Engineer: The target is the FKBP-type PPIase domain of trigger factor from Granulibacter bethesdensis: GDFLTVDFVGKTDGVAFQGGTGTDMDVEIAGTGFIPGFSEQMEGLSVGETRVIDVTFPEEYGVPELAGKPAQFEITAKALKKAVAP

The starting antibody Fv, numbered sequentially along its heavy chain (HC) and light chain (LC), is: VH: QVQLQQSGPRLVRPSQTLSLTCAISGDSLESDFTYWSWIRQSPSRGLEWLGRTLFGIKWYNDYAVSVKSRITVNPDTSRNQFTLQLNSVTPEDTALYYCARAVLNVLETGYALEYWGQGTLVTVSS VL: QSALTQPASVSGSPGQSITISCTGTSSGVKRLHYASWYQQHPDKAPKVLLYEAGIRASGVSSRFSGSKSGNTASLTISGLQAEDQADYHCSSRLNVRTLVFGGGTKLTVL

Predicted structure:
Amino acid sequence: GDFLTVDFVGKTDGVAFQGGTGTDMDVEIAGTGFIPGFSEQMEGLSVGETRVIDVTFPEEYGVPELAGKPAQFEITAKALKKAVAP
Amino acid sequence: QVQLQQSGPRLVRPSQTLSLTCAISGDSLESDFTYWSWIRQSPSRGLEWLGRTLFGIKWYNDYAVSVKSRITVNPDTSRNQFTLQLNSVTPEDTALYYCARAVLNVLETGYALEYWGQGTLVTVSS
Amino acid sequence: QSALTQPASVSGSPGQSITISCTGTSSGVKRLHYASWYQQHPDKAPKVLLYEAGIRASGVSSRFSGSKSGNTASLTISGLQAEDQADYHCSSRLNVRTLVFGGGTKLTVL
């Protein structure tokens, strides 16, 4: 339910890849809509912390050169936003 | 502001190739993780996603199974536009054709078509 | 048969709330992972309302909201207004690279 604002750098075989870097992305902790395993690994991440997580892109991923491949993401948490009831 | 401007013929004869062009302003065809898509709409089938092109290491295409044997989506980087070719058309291909743009974050698996062209009604008839 | 099932039509009076459903089918989207929603007025291109279930596109009124439960996504429009009269389309992925639409729902505001 809570959201983290993160920066991220994606790497394959230790090398950052095109399109794999982003800033100020809001992520619902354990939310849906992310590549498998990503949002679950945001649990417990503190503001100011950088965590390296492992993911594997789905086989039918929309960017073919990444499909089915393992990757690491360096995630830096910048802010925590509590879930807000409408 | 991203804009998509369509052009192409409104009448195509059966068995011929339907060709439409979508010109892009306010963005680059070679933007990362950006899908340049074609969709059509008819009273009998509603909205029908046809296919898309994407720039990565090279140009990649994905097509709906229903048209996969007949469709090609071609980027033209020099003119910042992309085209739809649909071969061997029949009257069942009569529809309002749209181009559209979607952006996917590398970590996300869903997307939405954010910007649409104005639409081109194509009639396939003798 | 569409890969996503929507009611053909819904209606409501000004000020009321209505809900439009979008359900995966056995021959199409068997497990709905995402739904996006588009509004289409006559003779206009579709306009994105909601990305993923519940995330509004820029400039879209908070009267539009989305939810998902099991294999069904829902669009709720609260405080119905005359300009809400339009066709509404849901969309979801069959896989990461391909997209399908529901059959569409005509909303009439009476």

Analyst: All structures and binding changes here are computed, not measured.

Engineer: What happens with HC D32A in CDR-H1 and HC L54Y in CDR-H2?

Analyst: Computed binding goes down, so the starting Fv remains the working design. Alanine still touches target Q18 but lacks the aspartate's hydrogen bond to it and its contact with G19. The tyrosine trades packing against target V63 for a hydrogen bond to the G62 backbone. Either substitution could be responsible.

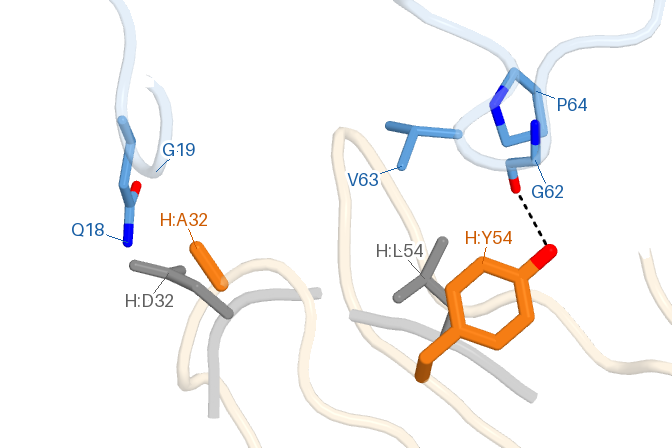
HC D32A and L54Y near target Q18, G19, G62 and V63, with old side chains gray, new ones orange and target residues blue. In every panel, a dashed line is a polar contact in that particular model; the text goes by what most predictions agree on, which may be fewer bonds.

Engineer: And HC E108R, in CDR-H3?

Analyst: Computed binding goes up, and the substitution joins the working design. Both side chains lie against target F34. Nearby, HC N105 gains contact with target M25, while HC L107 stops packing against target I35. A positive charge may suit this acidic target better, though no new salt bridge appears.

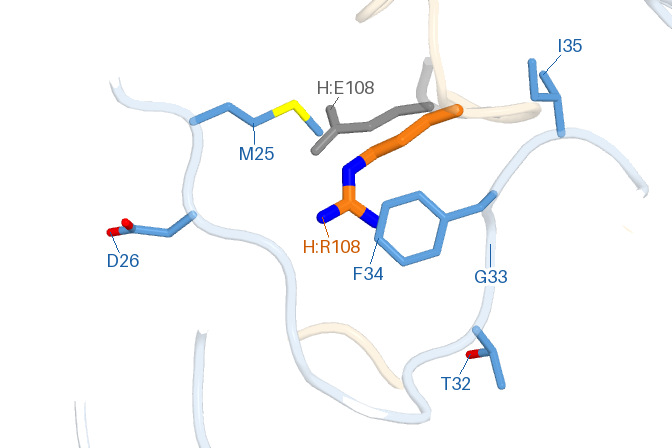
HC E108R beside target M25, F34 and I35.

Engineer: What about LC V96S in CDR-L3?

Analyst: It leaves computed binding about level and is not kept. Serine touches target E60 just as valine does, suggesting that this contact needs no hydrophobic side chain.

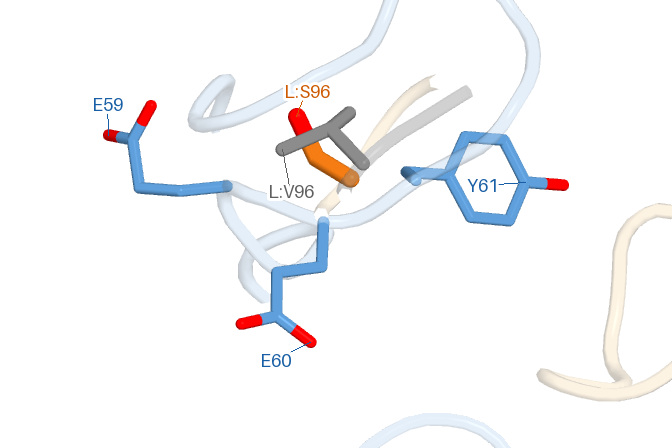
LC V96S near target E59, E60 and Y61.

Engineer: Suppose LC V96S comes with HC G56F in CDR-H2?

Analyst: Computed binding holds steady, and neither is adopted. Glycine only grazes target E65, whereas phenylalanine covers V63, E65 and L66. However, HC I57 loses its backbone hydrogen bond to target E65, which may offset the added packing. The serine again touches target E60.

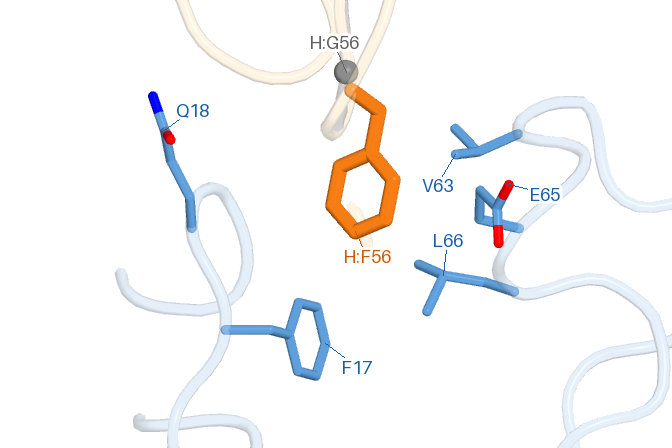
HC G56F beside target V63, E65 and L66.

Engineer: How do HC Y60I, HC V106S and LC R97N fare together?

Analyst: Computed binding goes down sharply, and the variant is dropped. It has no reliable predicted placement, so only the old contacts offer clues. HC V106, in CDR-H3, sits among target F8, F17, F57 and F73, an aromatic pocket that probably suits a small polar serine poorly. But HC Y60 also hydrogen-bonds to target E65, and both it and LC R97 touch target P64, so the cause is unresolved.

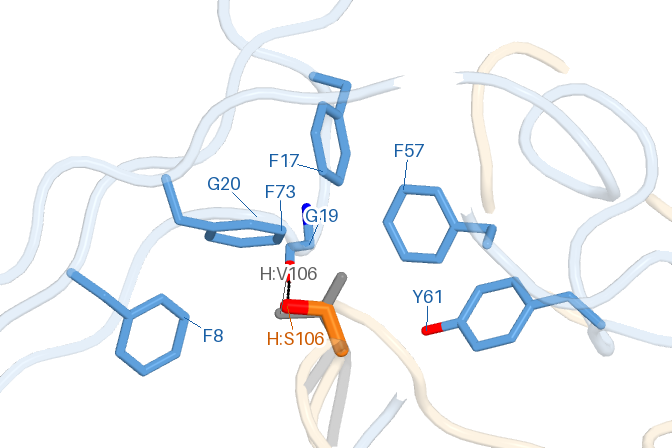
HC V106S with target F8, F17, F57 and F73.

Engineer: What about HC V106P with LC R93P and V96S?

Analyst: There is no real change in computed binding, so the working design stays. HC P106 loses target F17 and F57 but keeps F8, G20, F73 and the backbone hydrogen bond to Y61. Its nonpolar ring seems tolerable in the pocket. In CDR-L3, position 93 gives up a hydrogen bond to the target E60 backbone while S96 gains one, perhaps compensating.

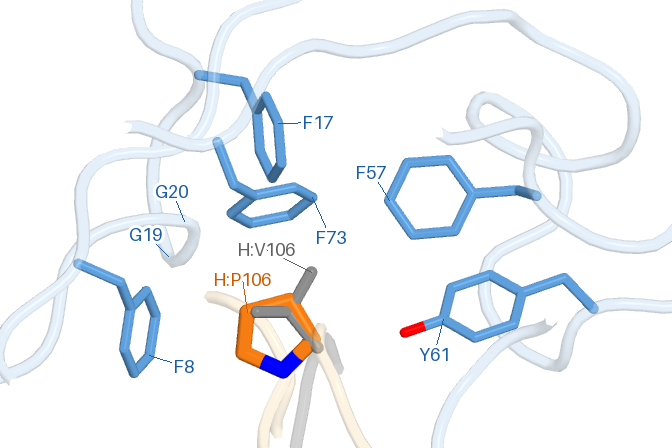
HC V106P among target F8, G20, Y61 and F73.

Engineer: And HC Y35F in CDR-H1, HC I57N in CDR-H2 and LC V96S?

Analyst: Computed binding goes up, and all three carry forward. HC F35 still lies against target G62 but lacks the hydroxyl that bonded to its backbone, and HC R52 now supplies such a bond. HC N57 preserves the isoleucine's contacts with target E65, although HC Y60 loses its hydrogen bond there. LC S96 adds a bond to the target E60 backbone and contact with Y61. The serine was neutral alone, so the gain probably involves the HC substitutions.

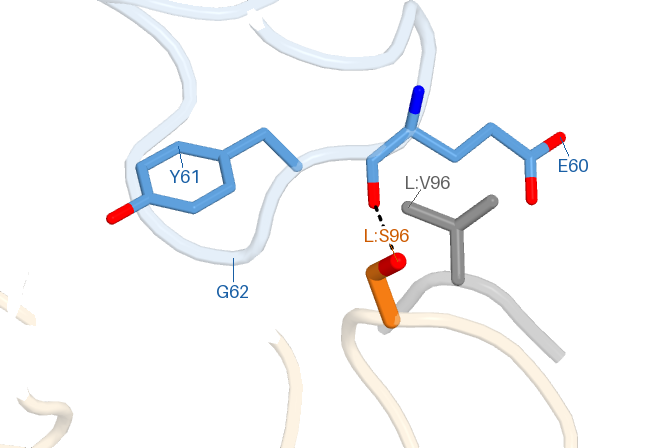
LC V96S near target E60, Y61 and G62, with the old binder laid onto the new pose.

Engineer: What comes of HC F35Q, N105V and T109I?

Analyst: They send computed binding far down and are discarded. Glutamine loses the ring's packing against target G62, and valine leaves target M25, only brushing Y61. Isoleucine keeps the backbone bond to target G33 and extends its packing from I35 to G33 and F34. The lost contacts may outweigh that addition, but the effects cannot be separated.

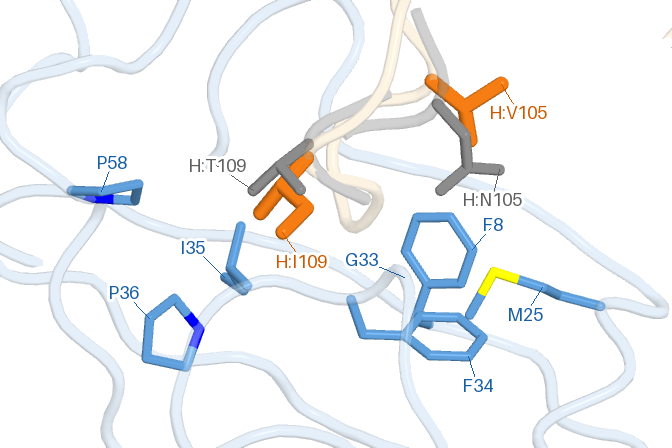
HC T109I and N105V near target M25, G33, F34 and I35.

Engineer: What does HC G56F do by itself?

Analyst: Computed binding is essentially unchanged, and glycine stays. The ring again reaches target V63, E65 and L66. HC N57 and Y60 gain hydrogen bonds to target E65, while N57 loses its backbone bond to it. In both backgrounds, covering more of this patch brings no predicted benefit.

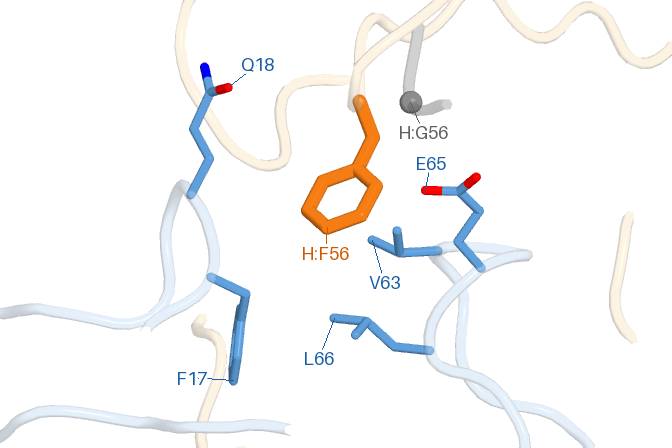
HC G56F alongside target V63, E65 and L66.

Engineer: How about HC Y60R in CDR-H2, with HC V106P?

Analyst: Computed binding goes down, so the pair is set aside. Arginine keeps the packing against target P64 and E65 and adds a salt bridge to E65. Proline retains the backbone bond to target Y61 but packs only against F8, while HC F33 picks up target F17. A salt bridge may not repay a less filled pocket, or the tyrosine ring itself may matter.

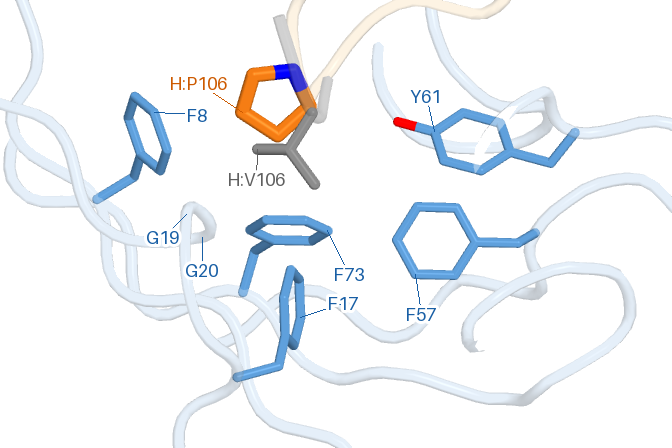
HC V106P with target F8, F17 and Y61.

Engineer: And HC L107M in CDR-H3, with LC S96R?

Analyst: The pair leaves computed binding where it was and is not retained. Methionine keeps the leucine's contacts with target F8, M25, F38 and F73 and its backbone bond to I35, and adds F34, as a flexible hydrophobic residue might. LC R96 loses the serine's hydrogen bond and its contact with target Y61, but LC R31 gains a salt bridge to target E60. HC V106 also loses some packing, so these changes may cancel.

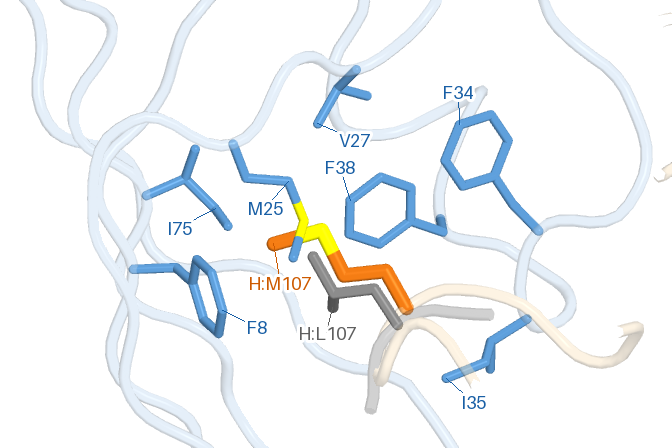
HC L107M among target F8, M25, F34 and F38.

Engineer: What about HC D32K and R108N?

Analyst: Computed binding goes down, and the working design stands. Lysine touches target Q18 but no longer G19, and asparagine contacts target Y61 in place of F34. Either loss could matter. The pair makes the binder more positive overall, so net charge alone seems a poor guide.

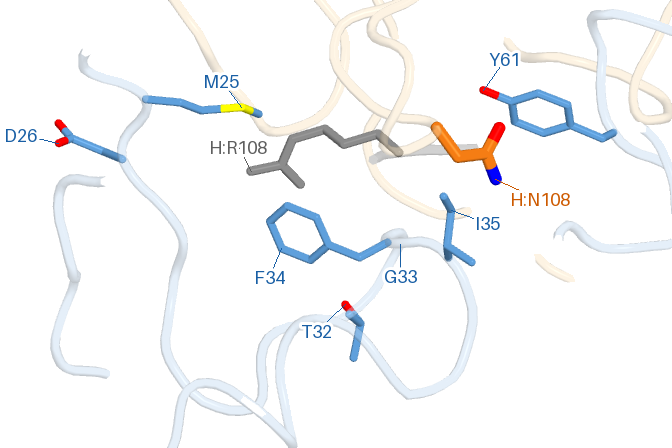
HC R108N near target F34 and Y61.

Engineer: Suppose the substitutions are HC F35L and LC S96E?

Analyst: That variant takes computed binding down and is left behind. Leucine, like glutamine earlier, fails to hold contact with target G62, which suggests that HC position 35 favors an aromatic ring. The glutamate keeps the packing against target E60 and Y61, but loses the hydrogen bond to the E60 backbone and puts like charges together, another possible cost.

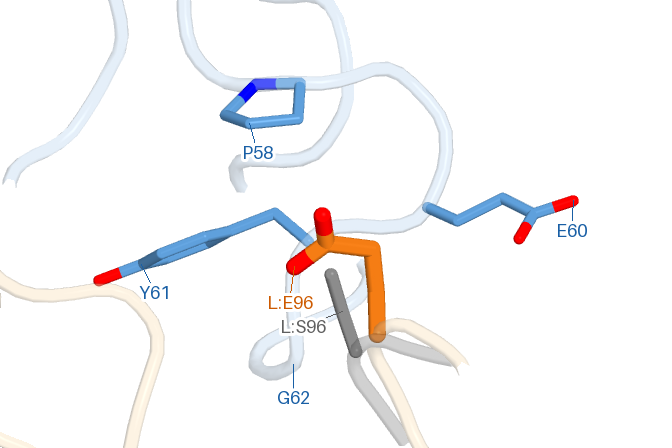
LC S96E beside target E60 and Y61.

Engineer: What does HC L54Y do alone?

Analyst: Computed binding goes down, so leucine stays. Leucine rests against target P64, whereas tyrosine only skims V63, P64 and E65. HC F35 also loses target G62, and HC N57 loses its packing and backbone bond with target E65. The larger ring apparently fits poorly and disturbs its neighbors, and it may also have hurt the first variant.

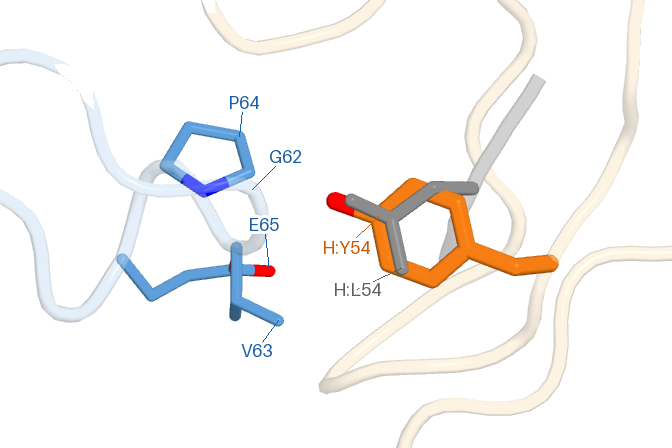
HC L54Y near target G62, V63, P64 and E65.

Engineer: And HC Y60N with L107R?

Analyst: Computed binding goes down steeply, and neither is kept. No dependable complex is predicted, so the new contacts are unknown. Arginine would bring a charge into the leucine's hydrophobic site among target F8, M25, F38 and F73, where burying it is probably costly. Removing the HC Y60 ring from target P64 and E65 may contribute too.

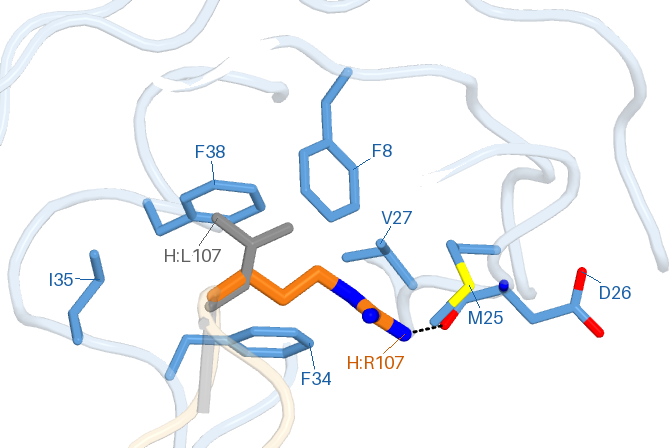
HC L107R with target F8, M25 and F38.

Engineer: What happens with HC D32Y and V106P?

Analyst: Computed binding goes up, and both enter the working design. Tyrosine lies against target Q18 and G19, as aspartate did. Proline keeps target F8, G20 and the backbone bond to Y61 but gives up F17, F57 and F73. Meanwhile HC F33 reaches target F17, and LC R31 forms a salt bridge with target E60. Earlier variants with this proline showed no gain, so the tyrosine's broad, uncharged ring may help, but no variant isolates it.

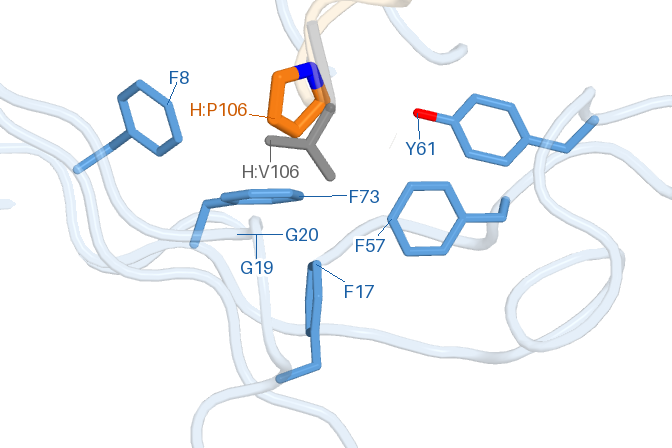
HC V106P among target F8, F17, G20 and Y61.

Engineer: Which design is best overall?

Analyst: That last variant, which carries HC D32Y, Y35F, I57N, V106P and E108R with LC V96S. Its computed binding is far above the start, and its interface is predicted with confidence. Its sequence is: VH: QVQLQQSGPRLVRPSQTLSLTCAISGDSLESYFTFWSWIRQSPSRGLEWLGRTLFGNKWYNDYAVSVKSRITVNPDTSRNQFTLQLNSVTPEDTALYYCARAVLNPLRTGYALEYWGQGTLVTVSS VL: QSALTQPASVSGSPGQSITISCTGTSSGVKRLHYASWYQQHPDKAPKVLLYEAGIRASGVSSRFSGSKSGNTASLTISGLQAEDQADYHCSSRLNSRTLVFGGGTKLTVL

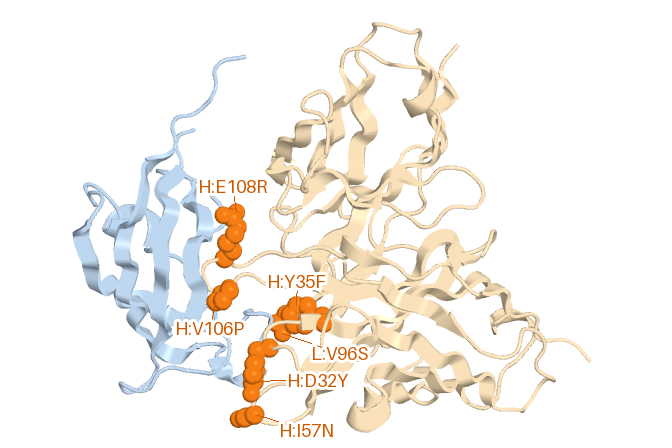
The final complex, with the target pale blue, the binder pale orange and side chains that differ from the start as orange spheres.

Engineer: So what does this target want from a binder?

Analyst: The predictions favor nonpolar CDR-H3 residues in the target's aromatic pocket: valine or proline at HC 106, and leucine or perhaps methionine at HC 107. Backbone hydrogen bonds tie this loop to target G33, I35 and Y61. Arginine at HC 108, against target F34, is the only substitution that raises computed binding alone.

Around that core, they favor aromatic rings at HC 32, 33 and 35, facing target Q18, G19 and G62, with leucine at HC 54 and tyrosine at HC 60 against target P64. LC R31 and R93 supply positive partners for target E60.

They disfavor tyrosine at HC 54. Combined substitutions also argue, less certainly, against polar or charged residues at HC 106 and 107, losing the ring at HC 35 or 60, and an acid at LC 96. Extra contact alone, as with HC G56F, does not ensure better predicted binding.